# Fitting a minibinder to a bacterial methyltransferase domain

The target is a bacterial methyltransferase domain-containing protein, possibly just one domain of it. The binder is a 78-residue miniprotein.

Target sequence: MTTPVSASHWDAVYDGRADRDLTWHQEDPQPSLDLVLQGGPAGNLSVIDIGAGRARLGRALIASGVRDLALLDLSPIALAGVTAQFADLAVQPRLIVADVTTWTPDRRWNVWHDRAVFHFLTEPEQRAAYRRRLIEATEPGARVIIATFAEDGPERCSGLPVMRHDAASLSRELGDGFELLQSFRHLHQTPSGRSQAFRYSVFRRR

Starting binder: MYRIVFFNLLPSGEIRFNPKIFDIDKSREEAEEAAKRIRKENPEFSLYAIIDGILVLLFDSKNGKRIDFEEILKKLRR

Predicted complex (target, then binder):
């Protein structure tokens, strides 16, 4: 397992797959949608979604009034596919192909959302790199939402090993610059009917 | 129905796409052939995608060939 998961792996997951069962795929963008919108009036939010995938959350955010949205994904296929979903909307998100651990942010956002990306960072130096980007990309006071497989959830995702987290371990990874606001366990049903336990944790950047 | 989207990938990783989308209600092969003609009318864009739901096919617009994602990332990072 290399440090970072290569873009070609994720492109193969998205490119031309006959089966449409992406195990982490989520048709309903909850609870993420509510967690983001709790950050304030939608028109005042600037949201970056890490590992945006098929952008179900992004669509829901724009429909809810968010106008400042960025979607970041390692896969150029994933992001190119997203343009079809937004073509008829007045608000167009920024689409960024990047590895979050080596990306250089060009601004700060007030909401950072990450579902099922952080848990692929199984090495400490990867998590440290992520934390640096998170700090560079967020304003003081920013709302930070990170969802991983829960501490009792699966040990692999899309055939790759993951590091599971509870609220305490995630707080330690982010450090004293982030105040934990809430954390809860959420069961996700895969298209095949299996349950995957996620841990959602919400922080405020000091 | 196949949707053809032309775009550039900036050194920053940002995607800038042509707001004009081309819809082809034909076979995949016919959509790919149409894209080969259309790409010549969109010379300012170096990439295009042919999209049908979750299926996304990515192409180099200069030569019309499917593109390797590692090759894209190498060009981005320089």
């Amino acid at each position: 397992m290399t440090t970072p998961v290569s873009a070609s792996h994720w492109d193969a997951v998205y490119d031309g797959r006959a089966d449409r069962d992406l195990t982490w795929h989520q048709e309903d963008p909850q609870p993420s949608l509510d967690l983001v919108l709790q950050g304030g009036p939608a028109g005042n939010l600037s949201v970056i979604d890490i590992g945006a995938g098929r952008a179900r959350l992004g669509r829901a955010l724009i429909a809810s009034g968010v106008r400042d949205l960025a979607l970041l994904d390692l896969s150029p296929i994933a992001l190119a596919g997203v343009t079809a979903q937004f073509a008829d909307l007045a608000v167009q998100p920024r689409l960024i192909v990047a590895d979050v651990t080596t990306w250089t942010p060009d601004r700060r956002w007030n909401v950072w959302h990450d579902r099922a990306v952080f848990h692929f960072l199984t090495e400490p130096e990867q998590r440290a790199a992520y934390r640096r980007r998170l700090i560079e990309a967020t304003e003081p006071g920013a709302r930070v939402i990170i969802a991983t497989f829960a501490e009792d959830g699966p040990e692999r995702c899309s055939g790759l090993p993951v590091m599971r987290h509870d609220a305490a371990s995630l707080s330690r990874e982010l450090g004293d610059g982030f105040e934990l606001l809430q954390s809860f366990r959420h069961l996700h049903q895969t298209p095949s009917g299996r349950s995957q336990a996620f841990r959602y944790s919400v922080f405020r950047r000091r | 129905m196949y949707r053809i989207v032309f775009f550039n990938l900036l050194p920053s990783g940002e995607i800038r796409f042509n707001p004009k989308i081309f819809d082809i209600d034909k076979s995949r092969e016919e959509a790919e052939e149409a894209a080969k003609r259309i790409r010549k009318e969109n010379p300012e864009f170096s990439l295009y995608a042919i999209i049908d739901g979750i299926l996304v096919l990515l192409f180099d617009s200069k030569n019309g060939k499917r593109i390797d994602f590692e090759e894209i990332l190498k060009k981005l990072r320089r």

The target's site includes a helical face from P76 to A84, a neighboring strand from R94 to V97, and a second helix bearing A7, S8 and D11. The binder's second strand pairs with the target strand through backbone hydrogen bonds.

Every structure and outcome here is a computed prediction, not a laboratory measurement. Each candidate carries substitutions in the binder and is compared with the parent sequence, the best design so far.

## Candidate 1

L9, on the binder's first strand, rests against target V97. Is the L9->F variant going to bind worse?

Result: Yes, it is predicted to bind worse. No reliable pose emerges, so the contacts cannot say why this parent takes the larger ring poorly.

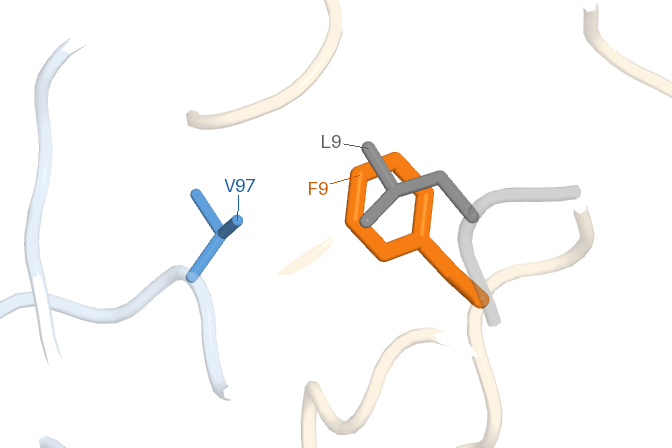
L9->F beside target V97, with the old side chain gray, the new one orange and target residues blue. Only one of the repeated predictions is pictured each time, with dashes for its possible hydrogen bonds; the description keeps to bonds found in a majority of the models.

## Candidate 2

Binder L9 touches target V97, E14 on the second strand forms a salt bridge with target R94, and loop residue I54 meets target R54. Is binding better after L9->I, E14->P and I54->Q, or not?

Result: Not better; the prediction is worse, and the binder's placement is uncertain. Proline is a plausible culprit, since it removes the charge and suits a paired strand badly.

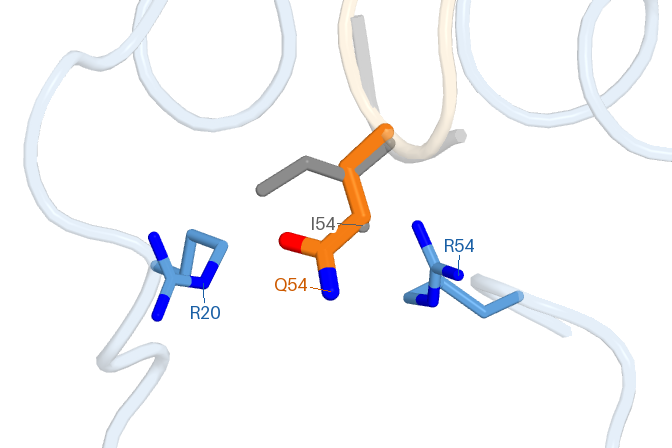
I54->Q, laid onto the parent's pose, near target R20 and R54.

## Candidate 3

Binder V5, on the first strand, grazes target T83. L55, on the fifth, has no steady partner, and L73, in the second helix, touches target A7. Are V5->K, L55->T and L73->Y bad news for binding?

Result: Neither good nor bad, as modelled. K5 lies against target T83, T55 reaches target G16 and Y73 keeps target A7, while binder E70 loses its packing against target S8. These small changes may cancel, and the parent stays.

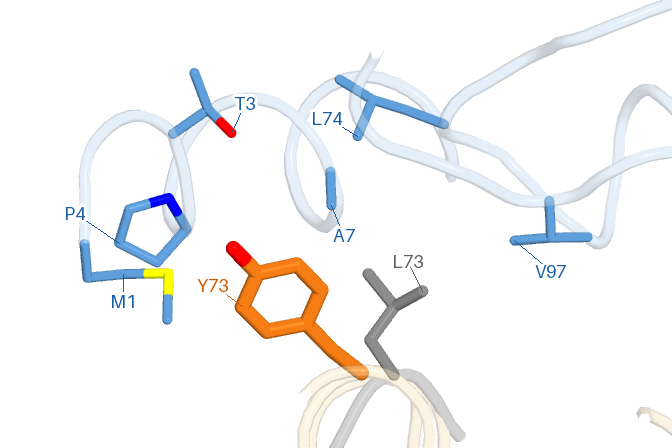
L73->Y among target residues including P4, A7 and L74.

## Candidate 4

F17, on the binder's second strand, touches target T83 and Q92. In its loops, N18 has no steady partner, I21 meets target A87 and G53 brushes target R54. Do F17->Y, N18->T, I21->V and G53->D improve binding?

Result: Yes, predicted binding improves, and this becomes the parent. Y17 keeps the old contacts, adds target L95 and hydrogen-bonds to the backbone of target P93. T18 and D53 have no steady partners, V21 only grazes target A87, and binder I54 leaves target R54. The new hydroxyl is the likeliest contributor, though it is not tested alone.

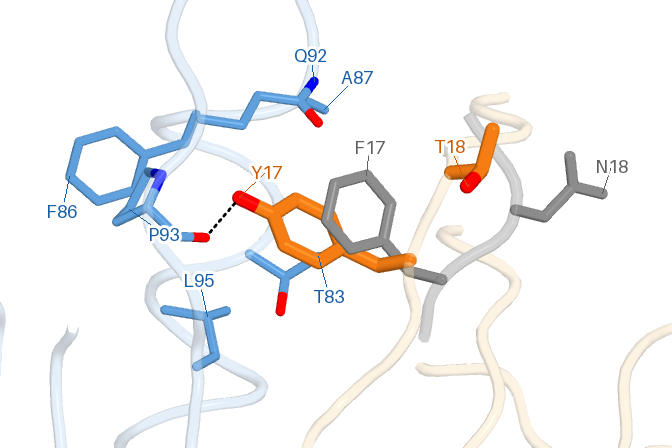
F17->Y and N18->T near target T83, Q92, P93 and L95.

## Candidate 5

Binder V5 now sits against target T83 and A84. In the loops, S12 skims target V97 and D53 has no steady partner. Do V5->Q, S12->L and D53->M leave binding increased, decreased or unchanged?

Result: Predicted binding is greatly decreased. With no dependable pose and three simultaneous changes, the cause remains open.

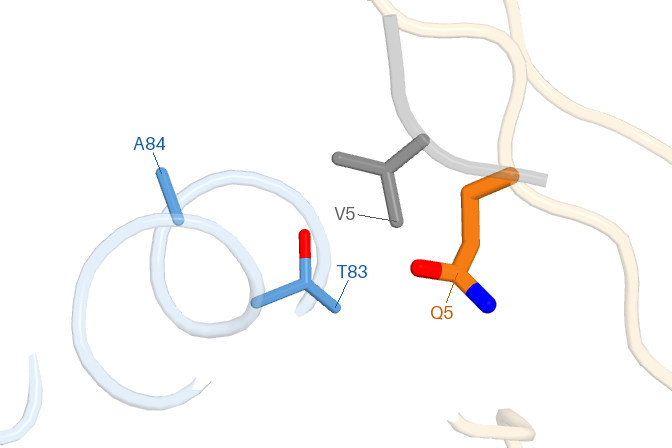
V5->Q beside target T83 and A84.

## Candidate 6

Binder Y17 touches target T83, Q92 and L95 and hydrogen-bonds to the target's P93 backbone. Does Y17->I tend to improve or spoil binding?

Result: It tends to spoil it in the prediction, leaving no trustworthy pose. This single substitution suggests that hydrophobicity is not enough here: isoleucine lacks both the broad ring and the hydroxyl.

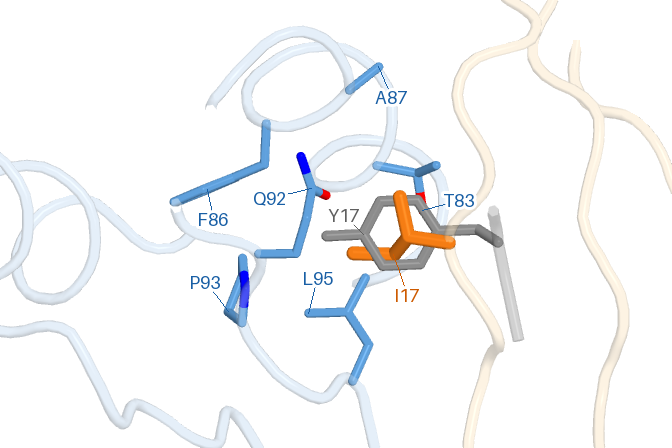
Y17->I near target T83, Q92, P93 and L95.

## Candidate 7

On the binder's first strand, R3 touches target A84 and hydrogen-bonds to its backbone, while V5 meets target T83 and A84. D53 remains unpartnered. Will R3->F, V5->I and D53->S make binding worse?

Result: Yes, it is expected to be far worse, and the pose is unresolved. Phenylalanine cannot supply arginine's polar interactions, and isoleucine may crowd the target helix, but neither explanation is isolated.

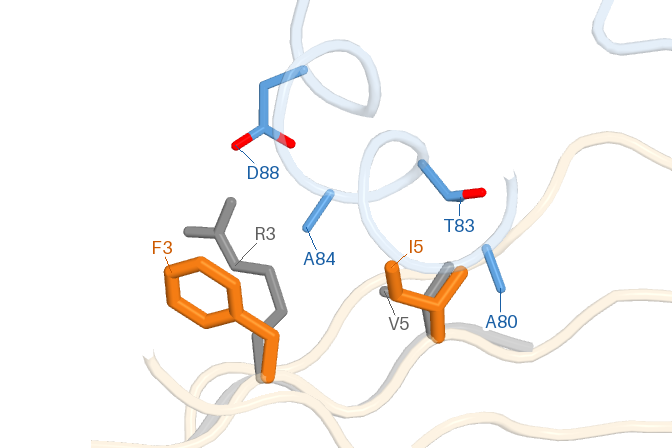
V5->I and R3->F, laid onto the parent's pose, near target T83, A84 and D88.

## Candidate 8

I54, in a binder loop, no longer has a steady target contact. Is binding better after I54->P, or not?

Result: Better, by prediction, and the proline is carried forward. It only brushes target Y14 and R54. Binder V21 gains target A84 and F69 gains target S8, while R3 loses its hydrogen bond and L73 leaves target P76. The contacts do not clearly explain the gain; proline may steady the loop.

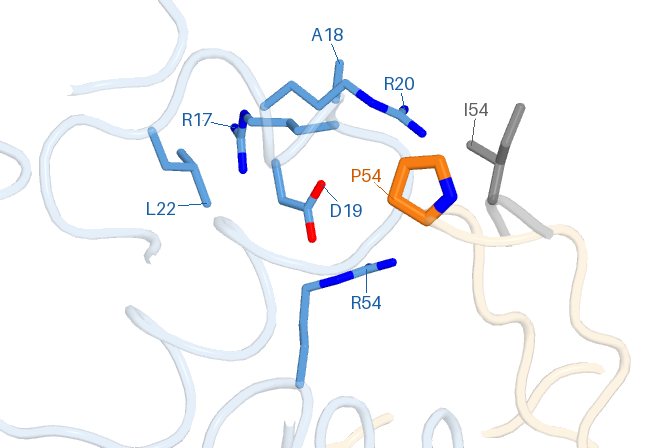
I54->P near target R17, A18, R20 and R54.

## Candidate 9

Binder L9 still rests on target V97, but the parent has changed. Is L9->F bad news now?

Result: No, predicted binding is about the same, so the parent stays. F9 spans target P76 and V97 without a clear benefit. The contrast with candidate 1 suggests that tolerance for the ring depends on the rest of the binder.

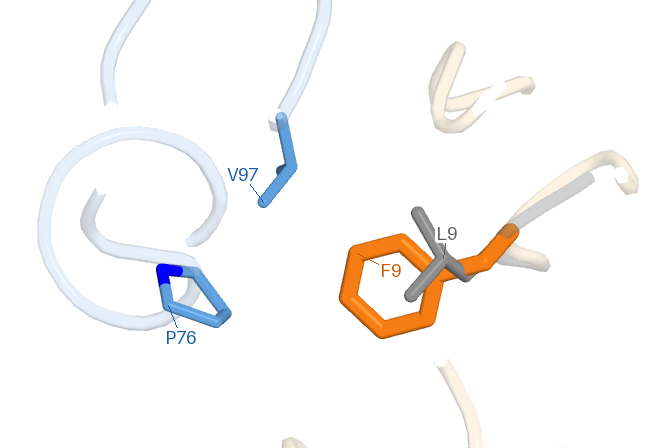
L9->F beside target P76 and V97.

## Candidate 10

Binder Y17 now contacts target T83, F86, A87, Q92 and L95. I51, on the fourth strand, covers target G81, and L57, on the fifth, grazes target D15. Do Y17->H, I51->R and L57->I improve binding?

Result: No, they make predicted binding far worse. H17 and I57 have no steady partners, while R51 keeps target G81. Binder P54 gains target G16 and R17, but this probably cannot replace the tyrosine's broad footprint.

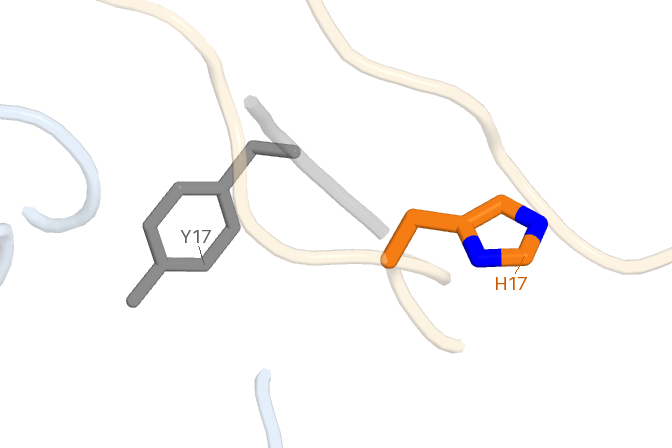
Y17->H, with the parent laid onto the new pose and no target residue near enough to draw.

## Candidate 11

Binder I15, on the paired strand, fits against target L79, L95 and V97. L9 touches target V97, fifth-strand L58 meets target I77, and helical F69 meets target S8 and D11. How would you classify the effect of L9->M, I15->G, L58->M and F69->Y?

Result: Modelled binding is sharply decreased, and the pose differs. M9 moves to target P76 and I77, M58 keeps target I77, and Y69 hydrogen-bonds to the target's A78 backbone. G15 retains backbone pairing with target L95 but has no side chain to bury, which probably removes an anchor.

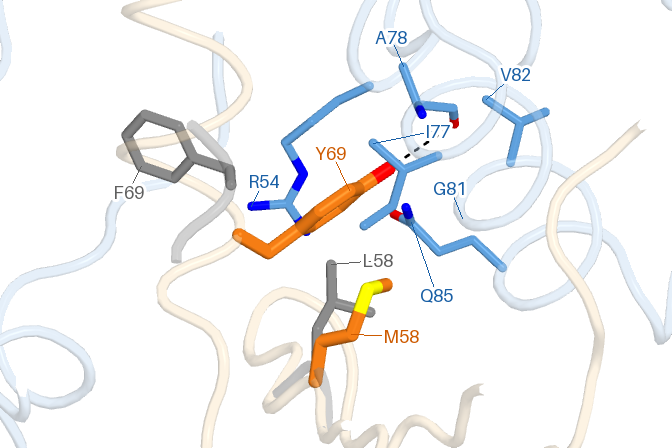
F69->Y and L58->M near target I77, A78 and G81, with the parent laid onto the new pose.

## Candidate 12

Binder P54 brushes target Y14 and R54, sixth-strand R66 forms a salt bridge with target D15, and helical E70 grazes target S8. Do P54->I, R66->K and E70->K tend to improve or spoil binding?

Result: They spoil it badly in the prediction. I54 meets target A18 and K70 meets target S8, but K66 loses the bridge despite keeping its charge. Binder I51 also leaves target G81. Undoing the favorable proline probably contributes, and lysine may be a poor stand-in for arginine's forked tip.

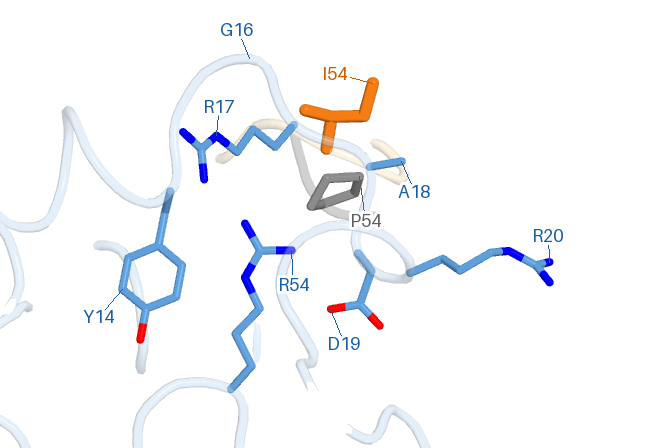
P54->I near target Y14, A18 and R54.

## Candidate 13

K36, in the binder's first helix, has no steady partner. I51 covers target G81 and L73 touches target A7. Is a variant with K36->R, I51->V and L73->I going to bind worse?

Result: No, it is predicted to bind better and becomes the parent. V51 covers target G81 and A84, I73 only skims target A7, and R36 stays unpartnered. Binder R3 regains its hydrogen bond and forms a salt bridge with target D88, while D53 forms one with target R56. The smaller valine may let the sheet settle closer, though the three substitutions share the credit.

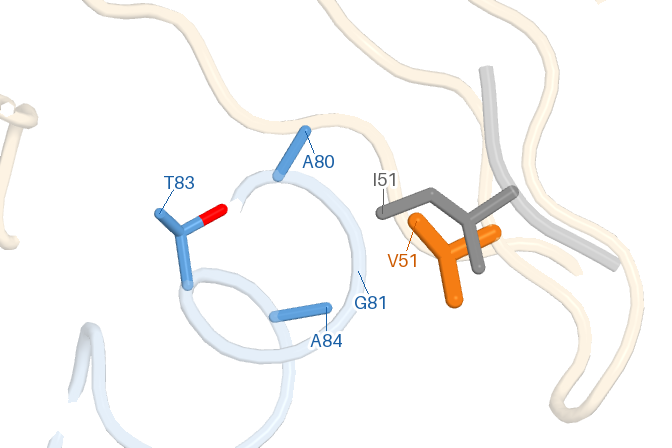
I51->V near target A80, G81, T83 and A84.

## Candidate 14

Binder V5 touches target T83 and A84, L9 touches target V97, and F69 lies across target A7, S8, D11 and P76. Is binding better after V5->T, L9->F and F69->M, or not?

Result: Better, as computed, and all three are carried forward. T5 keeps valine's contacts and adds a hydrogen bond to target T83. F9 spans target P76 and V97, and M69 retains all its predecessor's partners except target A7. Threonine's similar shape and added hydroxyl offer a plausible explanation, but its contribution is not separated from the others.

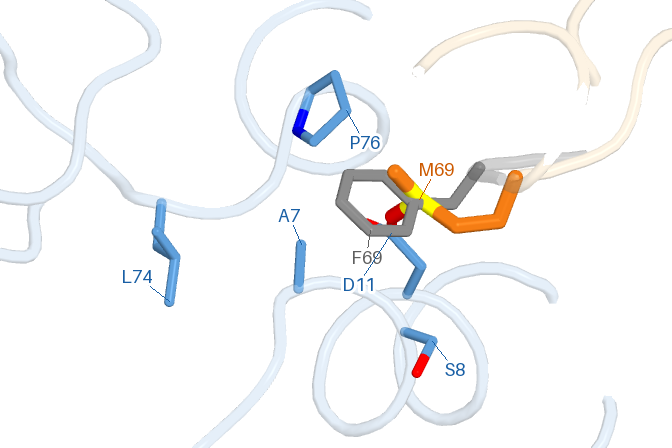
F69->M near target A7, S8, D11 and P76.

## Candidate 15

F7, on the binder's first strand, covers target A80. I15 meets target L79, L95 and V97, and L58 meets target I77 and A80. Are these hydrophobic swaps, F7->V, I15->L and L58->I, bad news?

Result: Yes, very bad news for predicted binding. V7 touches target A80 and T83, but I58 loses target A80. L15 keeps only target L95 and loses its backbone hydrogen bond. Side-chain shape seems to matter here as well as hydrophobicity.

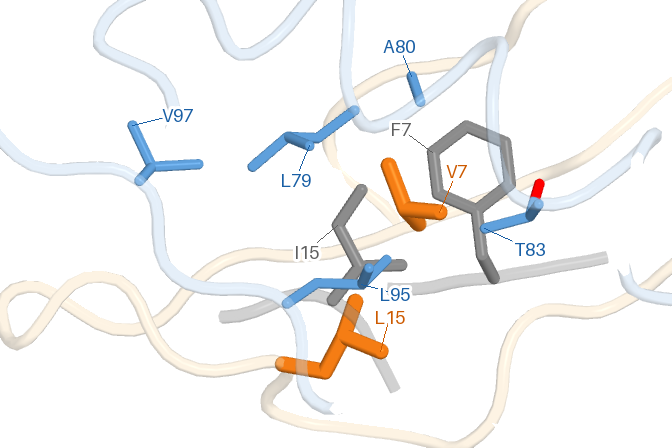
I15->L and F7->V near target L79, A80, L95 and V97.

## Candidate 16

Binder T18 grazes target A87 and Q92, and fourth-strand A49 grazes target A80. Fifth-strand V56 covers target I77 and G81, while M69 meets target S8, D11 and P76. Do T18->D, A49->L, V56->I and M69->E improve binding?

Result: No, predicted binding is far worse. D18 has no steady partner, L49 presses on target A80, and I56 loses target G81. E69 leaves target S8 and D11 for P76, I77 and a hydrogen bond to S75. The R3 salt bridge also disappears. Extra bulk may push the sheet off the target helix, and target D11 may repel the glutamate.

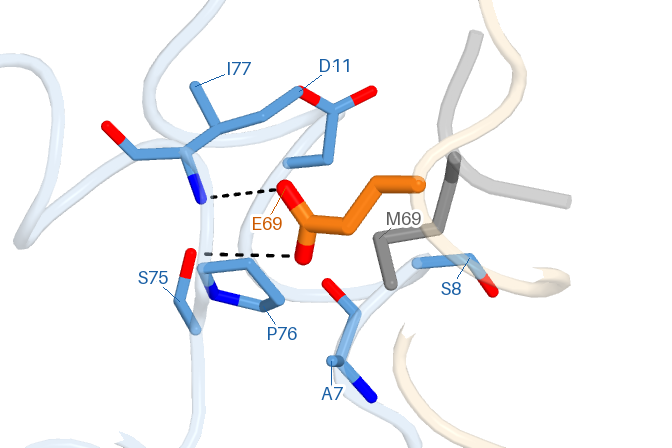
M69->E near target S8, D11, S75 and P76.

## Candidate 17

Binder T5 and Y17 hydrogen-bond to target T83 and P93, respectively. M69 meets target S8, D11 and P76, and helical I72 covers target P76 and I77. Do T5->I, Y17->F, M69->R and I72->Q increase binding, decrease it or leave it unchanged?

Result: Expected binding is greatly decreased, and the pose shifts. I5 still touches target T83 and A84, F17 keeps only target T83, and neither R69 nor Q72 holds a steady contact. Losing two hydroxyls and the hydrophobic cover over target P76 probably weakens both ends of the interface.

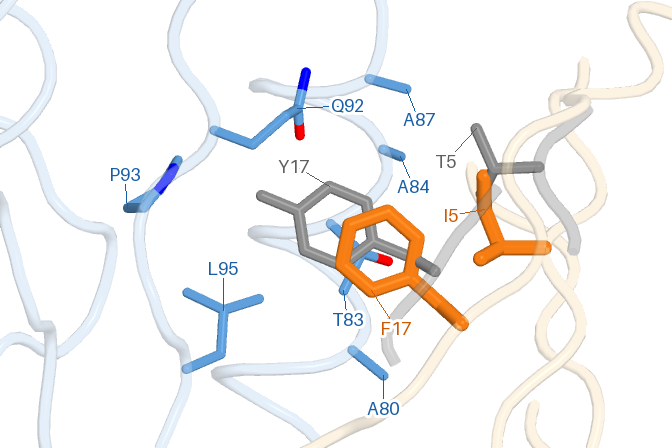
Y17->F and T5->I near target T83, A84, P93 and L95.

## Candidate 18

Binder F7 covers target A80, I15 fits against target L79, L95 and V97, and Y17 lies between the target's helix and strand. Do F7->V, I15->V and Y17->E tend to improve or spoil binding?

Result: They severely spoil predicted binding, and no convincing pose remains. Shrinking three central side chains, and charging one, probably leaves too little hydrophobic contact.

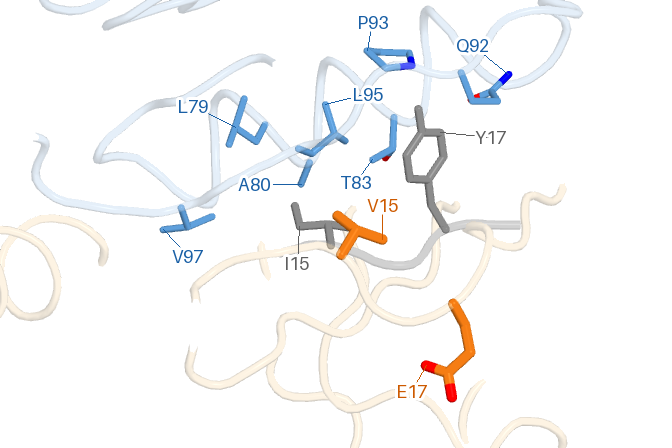
I15->V and Y17->E near target L79, T83, P93, L95 and V97.

## What this target wants

The best design is candidate 14, which accumulates the substitutions of candidates 4, 8, 13 and 14. It is predicted to bind far better than the start, with a confidently modelled interface.

Final binder: MYRITFFNFLPSGEIRYTPKVFDIDKSREEAEEAARRIRKENPEFSLYAIVDDPLVLLFDSKNGKRIDMEEIIKKLRR

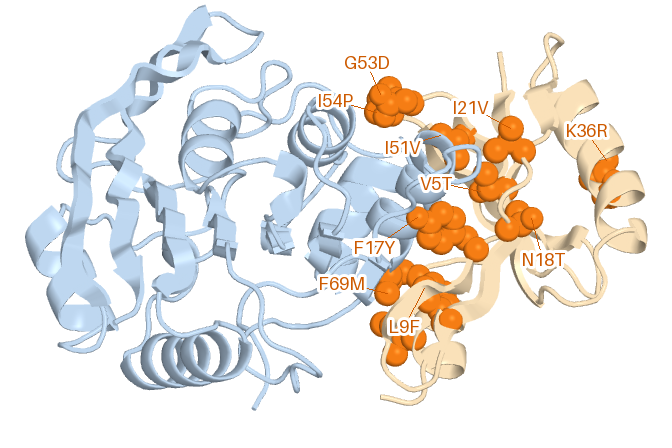
The final complex, with the target pale blue, the binder pale orange and side chains that differ from the start as orange spheres.

The predictions favor a binder strand paired with target L95 and V97 through the backbones of I15 and G13. Isoleucine at binder position 15 fills the hydrophobic patch, and tyrosine at 17 supplies a broad ring and a hydrogen bond to target P93. Every candidate replacing either fares worse, although only Y17->I does so in isolation.

Against the target's A80, G81 and A84, the favored binder has a ring at 7, compact residues at 49, 51 and 56, and leucine at 58, with threonine at 5 bonding to target T83. Hydrophobic F9, M69 and I72 cover target P76, and proline is favored in the binder loop at 54. Around the rim, binder R3, E14, D53 and R66 form salt bridges with target D88, R94, R54/R56 and D15, respectively.

On evidence mostly from combined substitutions, the predictions discourage disrupting the paired strand, adding bulk against the target helix, and putting charged or polar side chains at binder positions 69 and 72.